Target, a RecO N-terminal domain-containing protein from Nitrospinaceae: MALYKTRAIVLKSINLSESDRLVTFLTENSGKIKCVAKGARKVKNQFWGSLEPMSQVNLIYFGKENQNLYRLNQADIIDSSQLSAKILKKFIKEYIFWS

Starting antibody Fv, numbered sequentially along each chain: VH: DVQLQESGPSLVKPSQTLSLTCSVTGDSVADNDWSWIRKFPGNRLEYMGYVDWDGDTGYNPSLKSRISITRDTSKNQYYLDLNSVTTEDTATYYCANGYADYWGQGTLVTVSA VL: DIVLTQSPATLSVTPGNSVSLSCRASQSISDYLHWYQQKSHESPRLLIKFADELESGIPSRFSGSGSGTDFTLSINSVETEDFGMYFCQQVAKNIYTFGGGTKLEIK

Predicted complex (target, then binder):
Amino acid sequence: MALYKTRAIVLKSINLSESDRLVTFLTENSGKIKCVAKGARKVKNQFWGSLEPMSQVNLIYFGKENQNLYRLNQADIIDSSQLSAKILKKFIKEYIFWS
Amino acid sequence: DVQLQESGPSLVKPSQTLSLTCSVTGDSVADNDWSWIRKFPGNRLEYMGYVDWDGDTGYNPSLKSRISITRDTSKNQYYLDLNSVTTEDTATYYCANGYADYWGQGTLVTVSA
Amino acid sequence: DIVLTQSPATLSVTPGNSVSLSCRASQSISDYLHWYQQKSHESPRLLIKFADELESGIPSRFSGSGSGTDFTLSINSVETEDFGMYFCQQVAKNIYTFGGGTKLEIK
């Protein structure tokens, strides 16, 4: 089990039962990943606003290498000075124009 | 509230294709992951496969050459096709969302000559 | 594939007594295990997600524990409506396999 850090863009956020969300990210260096964001549907949750589609975030997630579903630890909206041009170009190519 | 309803034939002959429809209300098929699960006589559950929100699929290796899961977002439905059925495919078939926190009521499909 | 082995296959209990149901994974799945209940002529119902998180609307007499390969569903003071099948499911790796189930029946 390991902790991973990357820049990412939120592709999709889906409800998972009454309290959680399932979030798909396009990561800078590990492709598309899925994370469970525990408690993300609660009124006061640690992810407030950062899990909306098209958000760019500093992502911290936890799991085994090559796992299909990870645990989301942290997703903080990226300051505009730190945005990844690489990930934005990949997102535009794959999900905005040619999906 | 999300509701899922299976529909299709209750009797299929061996070697034919079993085709089932899941009709979804209270959620958009385009906005979730969706799965098919079956229960055999003797109360064993088998996860058959899924289609996710962006159209990717994953299938149980035991079914991989015979199974197809597709969707029609304009009808808010997704589908199971299981080719070349045998009597061992007799089961109650359930549709469910991708992590199975919502289930349809199930439909019994009997494979018999 | 990750194999889940549930034991016992059948568990007979008098209402009011407590029980524990076992699920063992063939490899570590951390806490990526769900528990379901299925009563006769009903669809499965999610009880516990991620090993120990009680789903909303499920009575507090149900609890889950474990991590890695060994998981337990506990029912304190079994009630008559609790009889039926119980399944574990791993959600760590595709395909999200189920255990063989435990039948909880009246003694």
């Amino acid at each position: 089990m390991a902790l991973y850090k990357t820049r990412a863009i939120v592709l999709k956020s889906i409800n998972l039962s009454e309290s959680d969300r399932l979030v798909t990210f396009l990561t800078e260096n590990s492709g598309k990943i899925k994370c469970v964001a525990k408690g993300a549907r609660k009124v006061k949750n640690q992810f407030w606003g950062s899990l909306e589609p098209m958000s760019q975030v500093n992502l911290i997630y936890f799991g085994k290498e090559n796992q299909n579903l990870y645990r989301l630890n942290q997703a903080d909206i990226i300051d505009s000075s730190q945005l990844s041009a690489k990930i934005l170009k990949k997102f535009i190519k794959e999900y905005i124009f040619w999906s | 509230d999300v509701q899922l309803q299976e529909s299709g034939p209750s009797l299929v002959k061996p070697s034919q294709t079993l085709s089932l429809t899941c009709s979804v209300t209270g959620d958009s098929v385009a906005d979730n992951d969706w799965s098919w699960i079956r229960k055999f006589p003797g109360n064993r559950l088998e996860y058959m496969g899924y289609v996710d929100w962006d159209g990717d699929t994953g299938y149980n290796p035991s079914l991989k050459s015979r199974i197809s899961i597709t969707r029609d977002t304009s009808k808010n439905q997704y589908y199971l096709d299981l080719n070349s059925v045998t009597t061992e495919d007799t089961a109650t078939y359930y549709c469910a969302n991708g992590y199975a926190d919502y289930w349809g009521q199930g439909t019994l499909v009997t494979v018999s000559a | 594939d990750i194999v889940l082995t549930q034991s016992p296959a059948t568990l007979s209990v008098t209402p009011g007594n407590s029980v524990s149901l076992s699920c063992r994974a063939s490899q570590s799945i951390s806490d990526y295990l769900h528990w379901y209940q299925q009563k006769s002529h009903e669809s499965p119902r999610l009880l516990i997600k991620f090993a120990d998180e009680l789903e909303s609307g499920i009575p507090s007499r149900f609890s889950g524990s474990g991590s890695g390969t060994d998981f337990t569903l506990s029912i304190n003071s079994v009630e008559t409506e609790d009889f039926g099948m119980y399944f574990c499911q791993q959600v760590a790796k595709n395909i999200y396999t189920f255990g063989g189930g435990t039948k909880l029946e009246i003694k």

The target site combines hydrophobic strand residues (I14, L16, L22, V36), basic side chains (K12, K32, K34, K38, R71) and loops around S17 and Q67. Nothing here has been made or tested; all structures and binding effects are predicted.

Problem: Light-chain A92, in CDR-L3, forms a backbone hydrogen bond with target N68. Is there any predicted binding benefit from A to Y at position 92?

Solution: Yes, a predicted benefit. Tyrosine keeps the bond and packs against target Q67, probably using surface that alanine cannot reach. This candidate becomes the current lead.

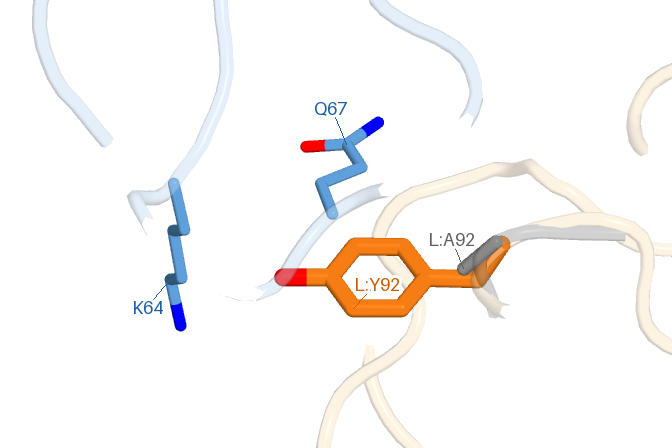
Light-chain A to Y at position 92 near target K64 and Q67, with the old side chain gray, the new orange and target residues blue. In every panel, a dashed line is a polar contact in that particular model; the text goes by what most predictions agree on, which may be fewer bonds.

Problem: Heavy-chain Y99, in CDR-H3, rests against target L22 and L69. Would Y to F at position 99 be expected to raise or lower binding?

Solution: Lower it, the prediction says. Phenylalanine keeps those contacts and adds target L16. Elsewhere, heavy-chain D52 gains a salt bridge to target K32, while light-chain S56 loses its hydrogen bond to target E18. These mixed changes do not clearly explain the decline.

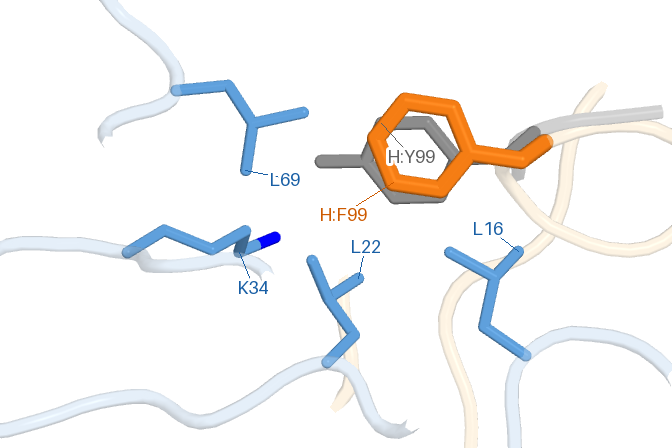
Heavy-chain Y to F at position 99, with target L16, L22, K34 and L69.

Problem: Heavy-chain D33, in CDR-H1, forms a salt bridge with target K34. If we introduce D to I at position 33, should we expect the binder to improve?

Solution: No, expect a steep decline, with no reliable binding pose. Isoleucine cannot pair with lysine's charge, which suggests the bridge matters.

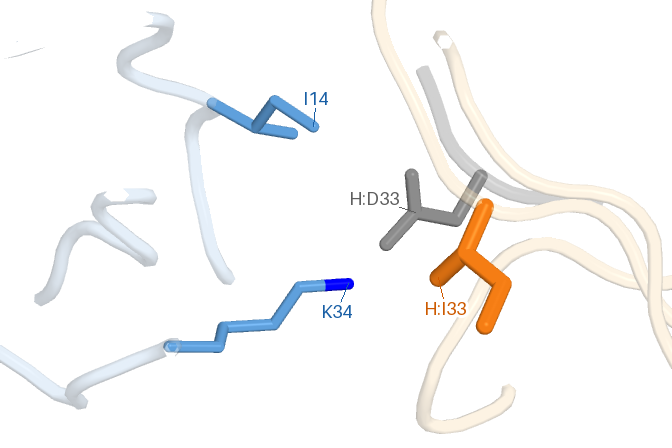
Heavy-chain D to I at position 33, overlaid on the earlier pose, with target I14 and K34.

Problem: Light-chain D31, in CDR-L1, forms salt bridges with target K38 and R71. With D to E at position 31, the candidate is predicted to bind about as well as the current lead. True or false?

Solution: False; predicted binding is far worse, and the pose is uncertain. Glutamate keeps the charge but is one carbon longer, so reach may matter as well.

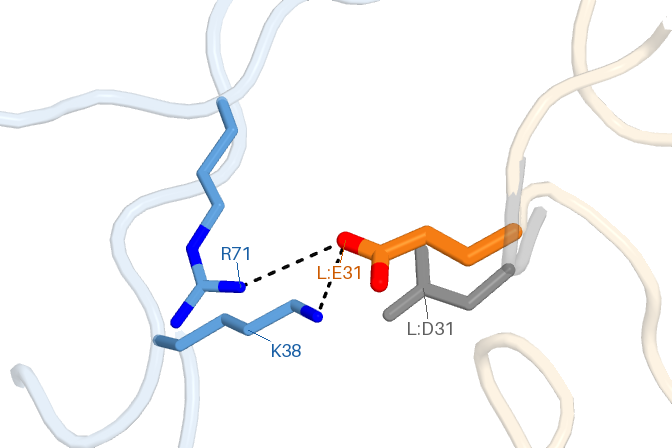
Light-chain D to E at position 31, with target K38 and R71.

Problem: Heavy-chain N32, in CDR-H1, only grazes target I14. Does predicted binding gain from N to S at position 32?

Solution: No, it is a large predicted liability, leaving no dependable pose. So faint a contact cannot explain this; perhaps asparagine helps shape the loop.

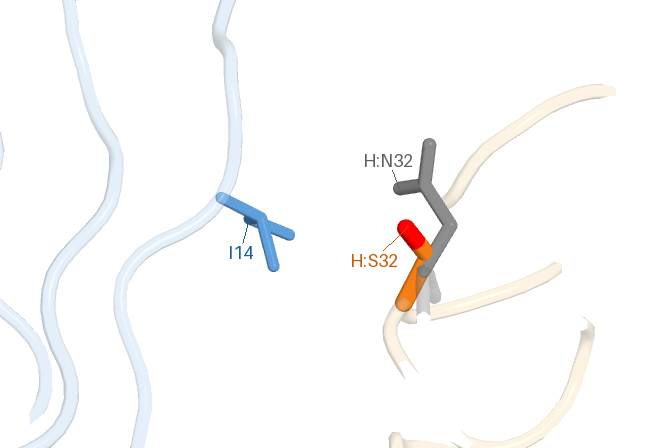
Heavy-chain N to S at position 32, with target I14.

Problem: Heavy-chain D31 and D33 pair with target K12 and K34 respectively, and light-chain E55 hydrogen-bonds to target S17. Take heavy-chain D to E at position 31 and D to Y at position 33, plus light-chain E to Y at position 55. Does modelled binding rise or fall?

Solution: It is predicted to fall sharply, with no convincing pose. Losing D33's charge again is a plausible cause, but the substitutions cannot be judged separately.

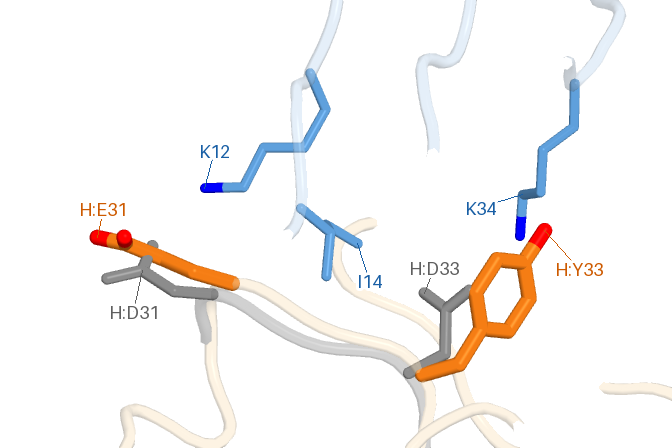
Heavy-chain D to E at position 31 and D to Y at position 33, overlaid on the earlier pose, with target K12, I14 and K34.

Problem: Heavy-chain D31 pairs with target K12, heavy-chain Y99 touches target L22 and L69, and light-chain F50 lies against target L16, V36, K38 and L69. Should we expect improvement from heavy-chain D to R at position 31 and Y to R at position 99, with light-chain F to Y at position 50?

Solution: No, expect a large decline and no trustworthy pose. Arginine may be repelled by the lysine or sit poorly among leucines, though no single substitution can be blamed.

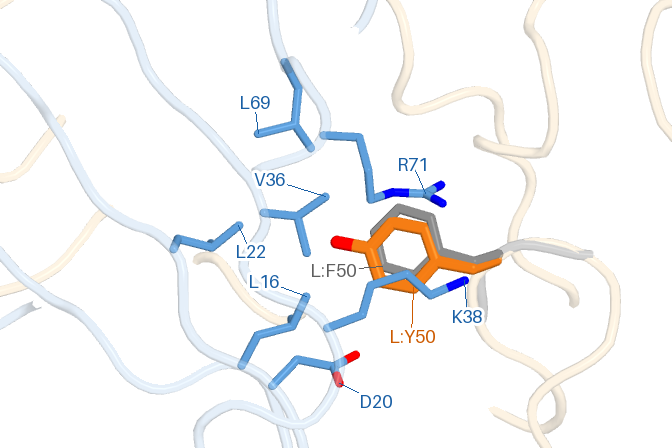
Light-chain F to Y at position 50, overlaid on the earlier pose, with target L16, D20, V36 and K38 among its neighbours.

Problem: Heavy-chain Y99 still contacts target L22 and L69. The claim is that Y to L at position 99 leaves predicted binding about equal. True or false?

Solution: False; the candidate is predicted to bind better and becomes the current lead. Leucine settles against target L16 and L22. Phenylalanine also reaches these yet fares worse, so a branched aliphatic shape may fit better than a ring.

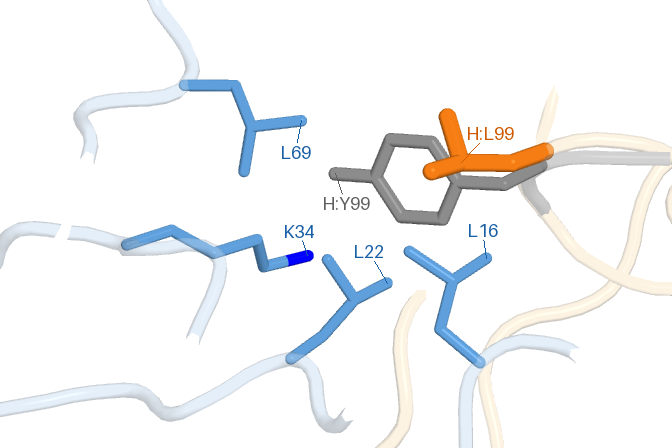
Heavy-chain Y to L at position 99, with target L16, L22, K34 and L69.

Problem: Heavy-chain D31 both packs against and forms a salt bridge with target K12. Any expected benefit from D to I at position 31?

Solution: None; predicted binding is much worse, and the pose is unresolved. Isoleucine offers packing without charge, so the ion pair is probably what counts.

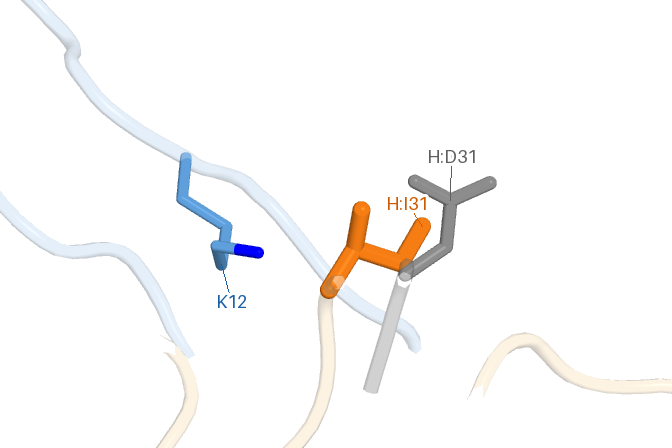
Heavy-chain D to I at position 31, with target K12.

Problem: Heavy-chain Y50 has no consistent target contact. In CDR-L2, light-chain F50 touches target L16, V36 and K38, and S56 touches target E18. Would heavy-chain Y to E at position 50, with light-chain F to W at position 50 and S to G at position 56, be expected to raise or lower binding?

Solution: Raise it, by prediction, and all three enter the current lead. Tryptophan keeps the packing and hydrogen-bonds to target D20, which phenylalanine's ring cannot do. Glycine's backbone bonds to target E18, and light-chain E55 gains a bond to that residue too, while heavy-chain E50 still lacks a lasting contact. The new bonds may help, but no substitution can be credited alone.

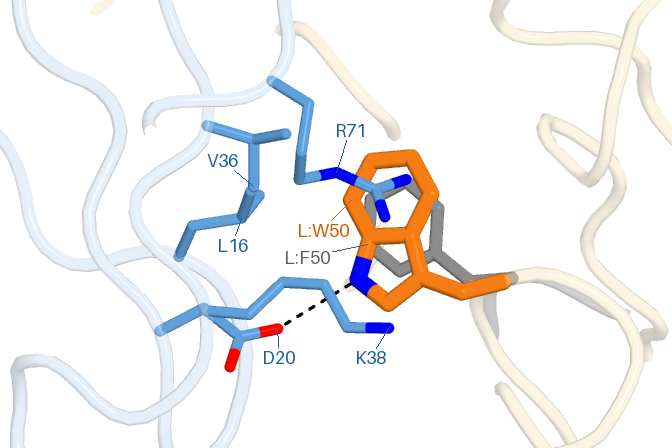
Light-chain F to W at position 50, with target L16, D20, V36, K38 and R71.

Problem: Light-chain K49, a framework residue, hydrogen-bonds to target S17 and S19 and forms a salt bridge with target D20. Should we expect K to G at position 49 to improve the binder?

Solution: No, expect a decline. Glycine holds none of these contacts. Heavy-chain D101 also stops packing against target S17, and light-chain E55 loses its bond to target E18, so lysine probably steadies this whole loop contact.

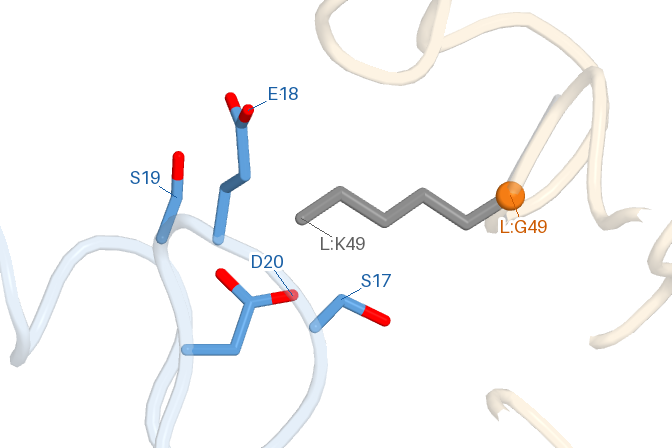
Light-chain K to G at position 49, with target S17, E18, S19 and D20.

Problem: Heavy-chain N32 brushes target I14, and heavy-chain D52, in CDR-H2, pairs with target K34. Together, N to P at position 32 and D to N at position 52 leave computed binding about the same. True or false?

Solution: False; modelled binding is far worse, with no credible pose. Proline may distort the loop and asparagine removes a charge; either could be responsible.

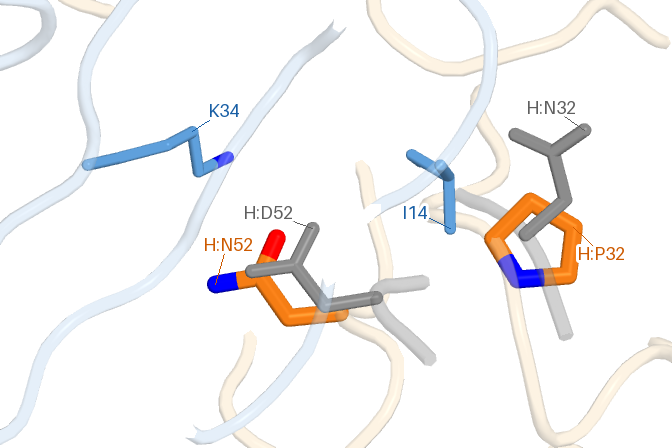
Heavy-chain N to P at position 32 and D to N at position 52, with target I14 and K34.

Problem: Heavy-chain L99 now contacts target L16 and L69, light-chain D31 pairs with target R71, and light-chain E55 bonds to target E18's backbone despite their like charges. Any predicted benefit from heavy-chain L to V at position 99, with light-chain D to Y at position 31 and E to L at position 55?

Solution: None; the combination is a large predicted liability. All three new side chains only skim the target. Shorter reach and lost polar contacts may together outweigh any relief from repulsion.

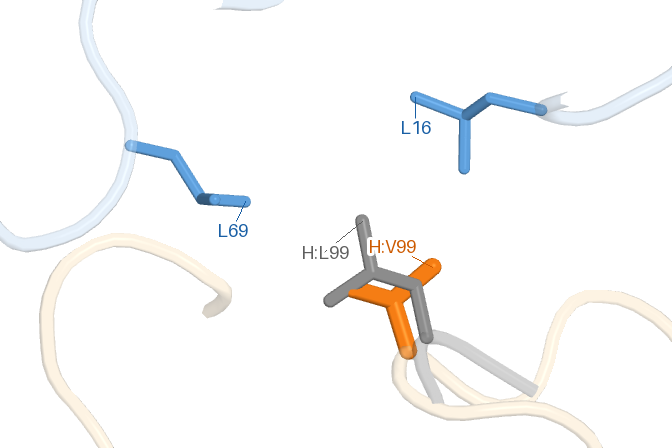
Heavy-chain L to V at position 99, with target L16 and L69.

Problem: Light-chain Y32, in CDR-L1, hydrogen-bonds to target Q67 and L69's backbone and packs against L69 and R71. Light-chain Y92 touches target Q67 and bonds to N68. Would Y to F at position 32 with Y to M at position 92 be expected to raise or lower binding?

Solution: It is predicted to rise, and both substitutions join the current lead. Phenylalanine gives up the hydrogen bonds but adds packing against target Y70. Methionine keeps tyrosine's contacts and adds a backbone bond to target L69. Elsewhere, heavy-chain W53 reaches target Y95 and light-chain Q27 bonds to target K64, though light-chain E53 loses its bridge to target K38. The pair may let the loops seat more closely; neither substitution is isolated.

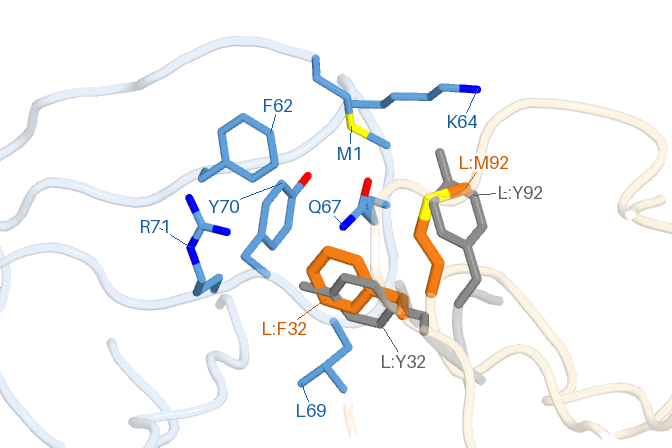
Light-chain Y to F at position 32 and Y to M at position 92, with target Q67, L69, Y70 and R71 among their neighbours.

Problem: Heavy-chain N32 now packs against target I14, and L99 against target L16 and L69. If we introduce N to K at position 32 and L to F at position 99, should we expect the binder to improve?

Solution: No, expect a decline. Lysine keeps the I14 contact and phenylalanine adds target L22, so lost packing is not the explanation. The result echoes the earlier phenylalanine, though the lysine may contribute.

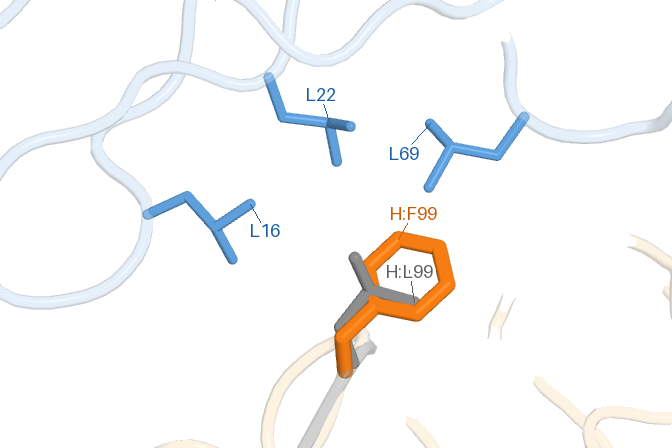
Heavy-chain L to F at position 99, with target L16, L22 and L69.

The best design overall carries heavy-chain E50 and L99 with light-chain F32, W50, G56 and M92. Its modelled interface is confident, and it is predicted to bind far better than the start.

Final sequence: VH: DVQLQESGPSLVKPSQTLSLTCSVTGDSVADNDWSWIRKFPGNRLEYMGEVDWDGDTGYNPSLKSRISITRDTSKNQYYLDLNSVTTEDTATYYCANGLADYWGQGTLVTVSA VL: DIVLTQSPATLSVTPGNSVSLSCRASQSISDFLHWYQQKSHESPRLLIKWADELEGGIPSRFSGSGSGTDFTLSINSVETEDFGMYFCQQVMKNIYTFGGGTKLEIK

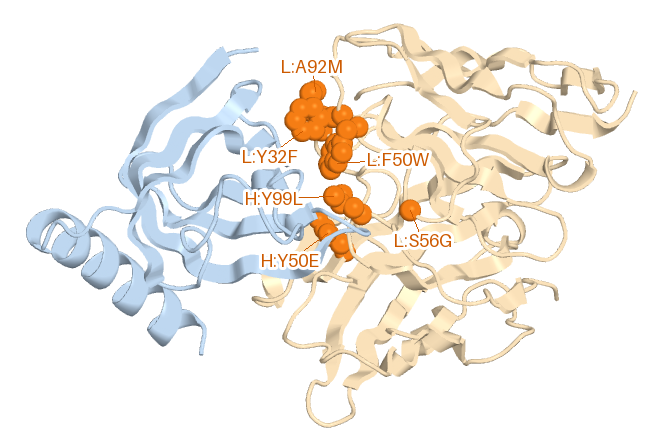
The final complex, target pale blue and binder pale orange, with side chains that differ from the start as orange spheres.

What does this target want? The predictions favor aspartates facing its basic residues: heavy-chain D31 at target K12, heavy-chain D33 and D52 at target K34, and light-chain D31 near target K38 and R71. They favor heavy-chain L99 and light-chain W50 against the target's hydrophobic strands, and light-chain K49 beside target S17 to D20. Light-chain F32 and M92 together suit the target's Q67 to R71 stretch. Heavy-chain W53 packs around target I14, and D54 and D56 pair with target K32, though these three are never varied.

The predictions argue against swapping heavy-chain D31 or D33 for a hydrophobic residue, lengthening light-chain D31, stripping light-chain K49 of its side chain, replacing heavy-chain N32, or putting a ring at heavy-chain position 99.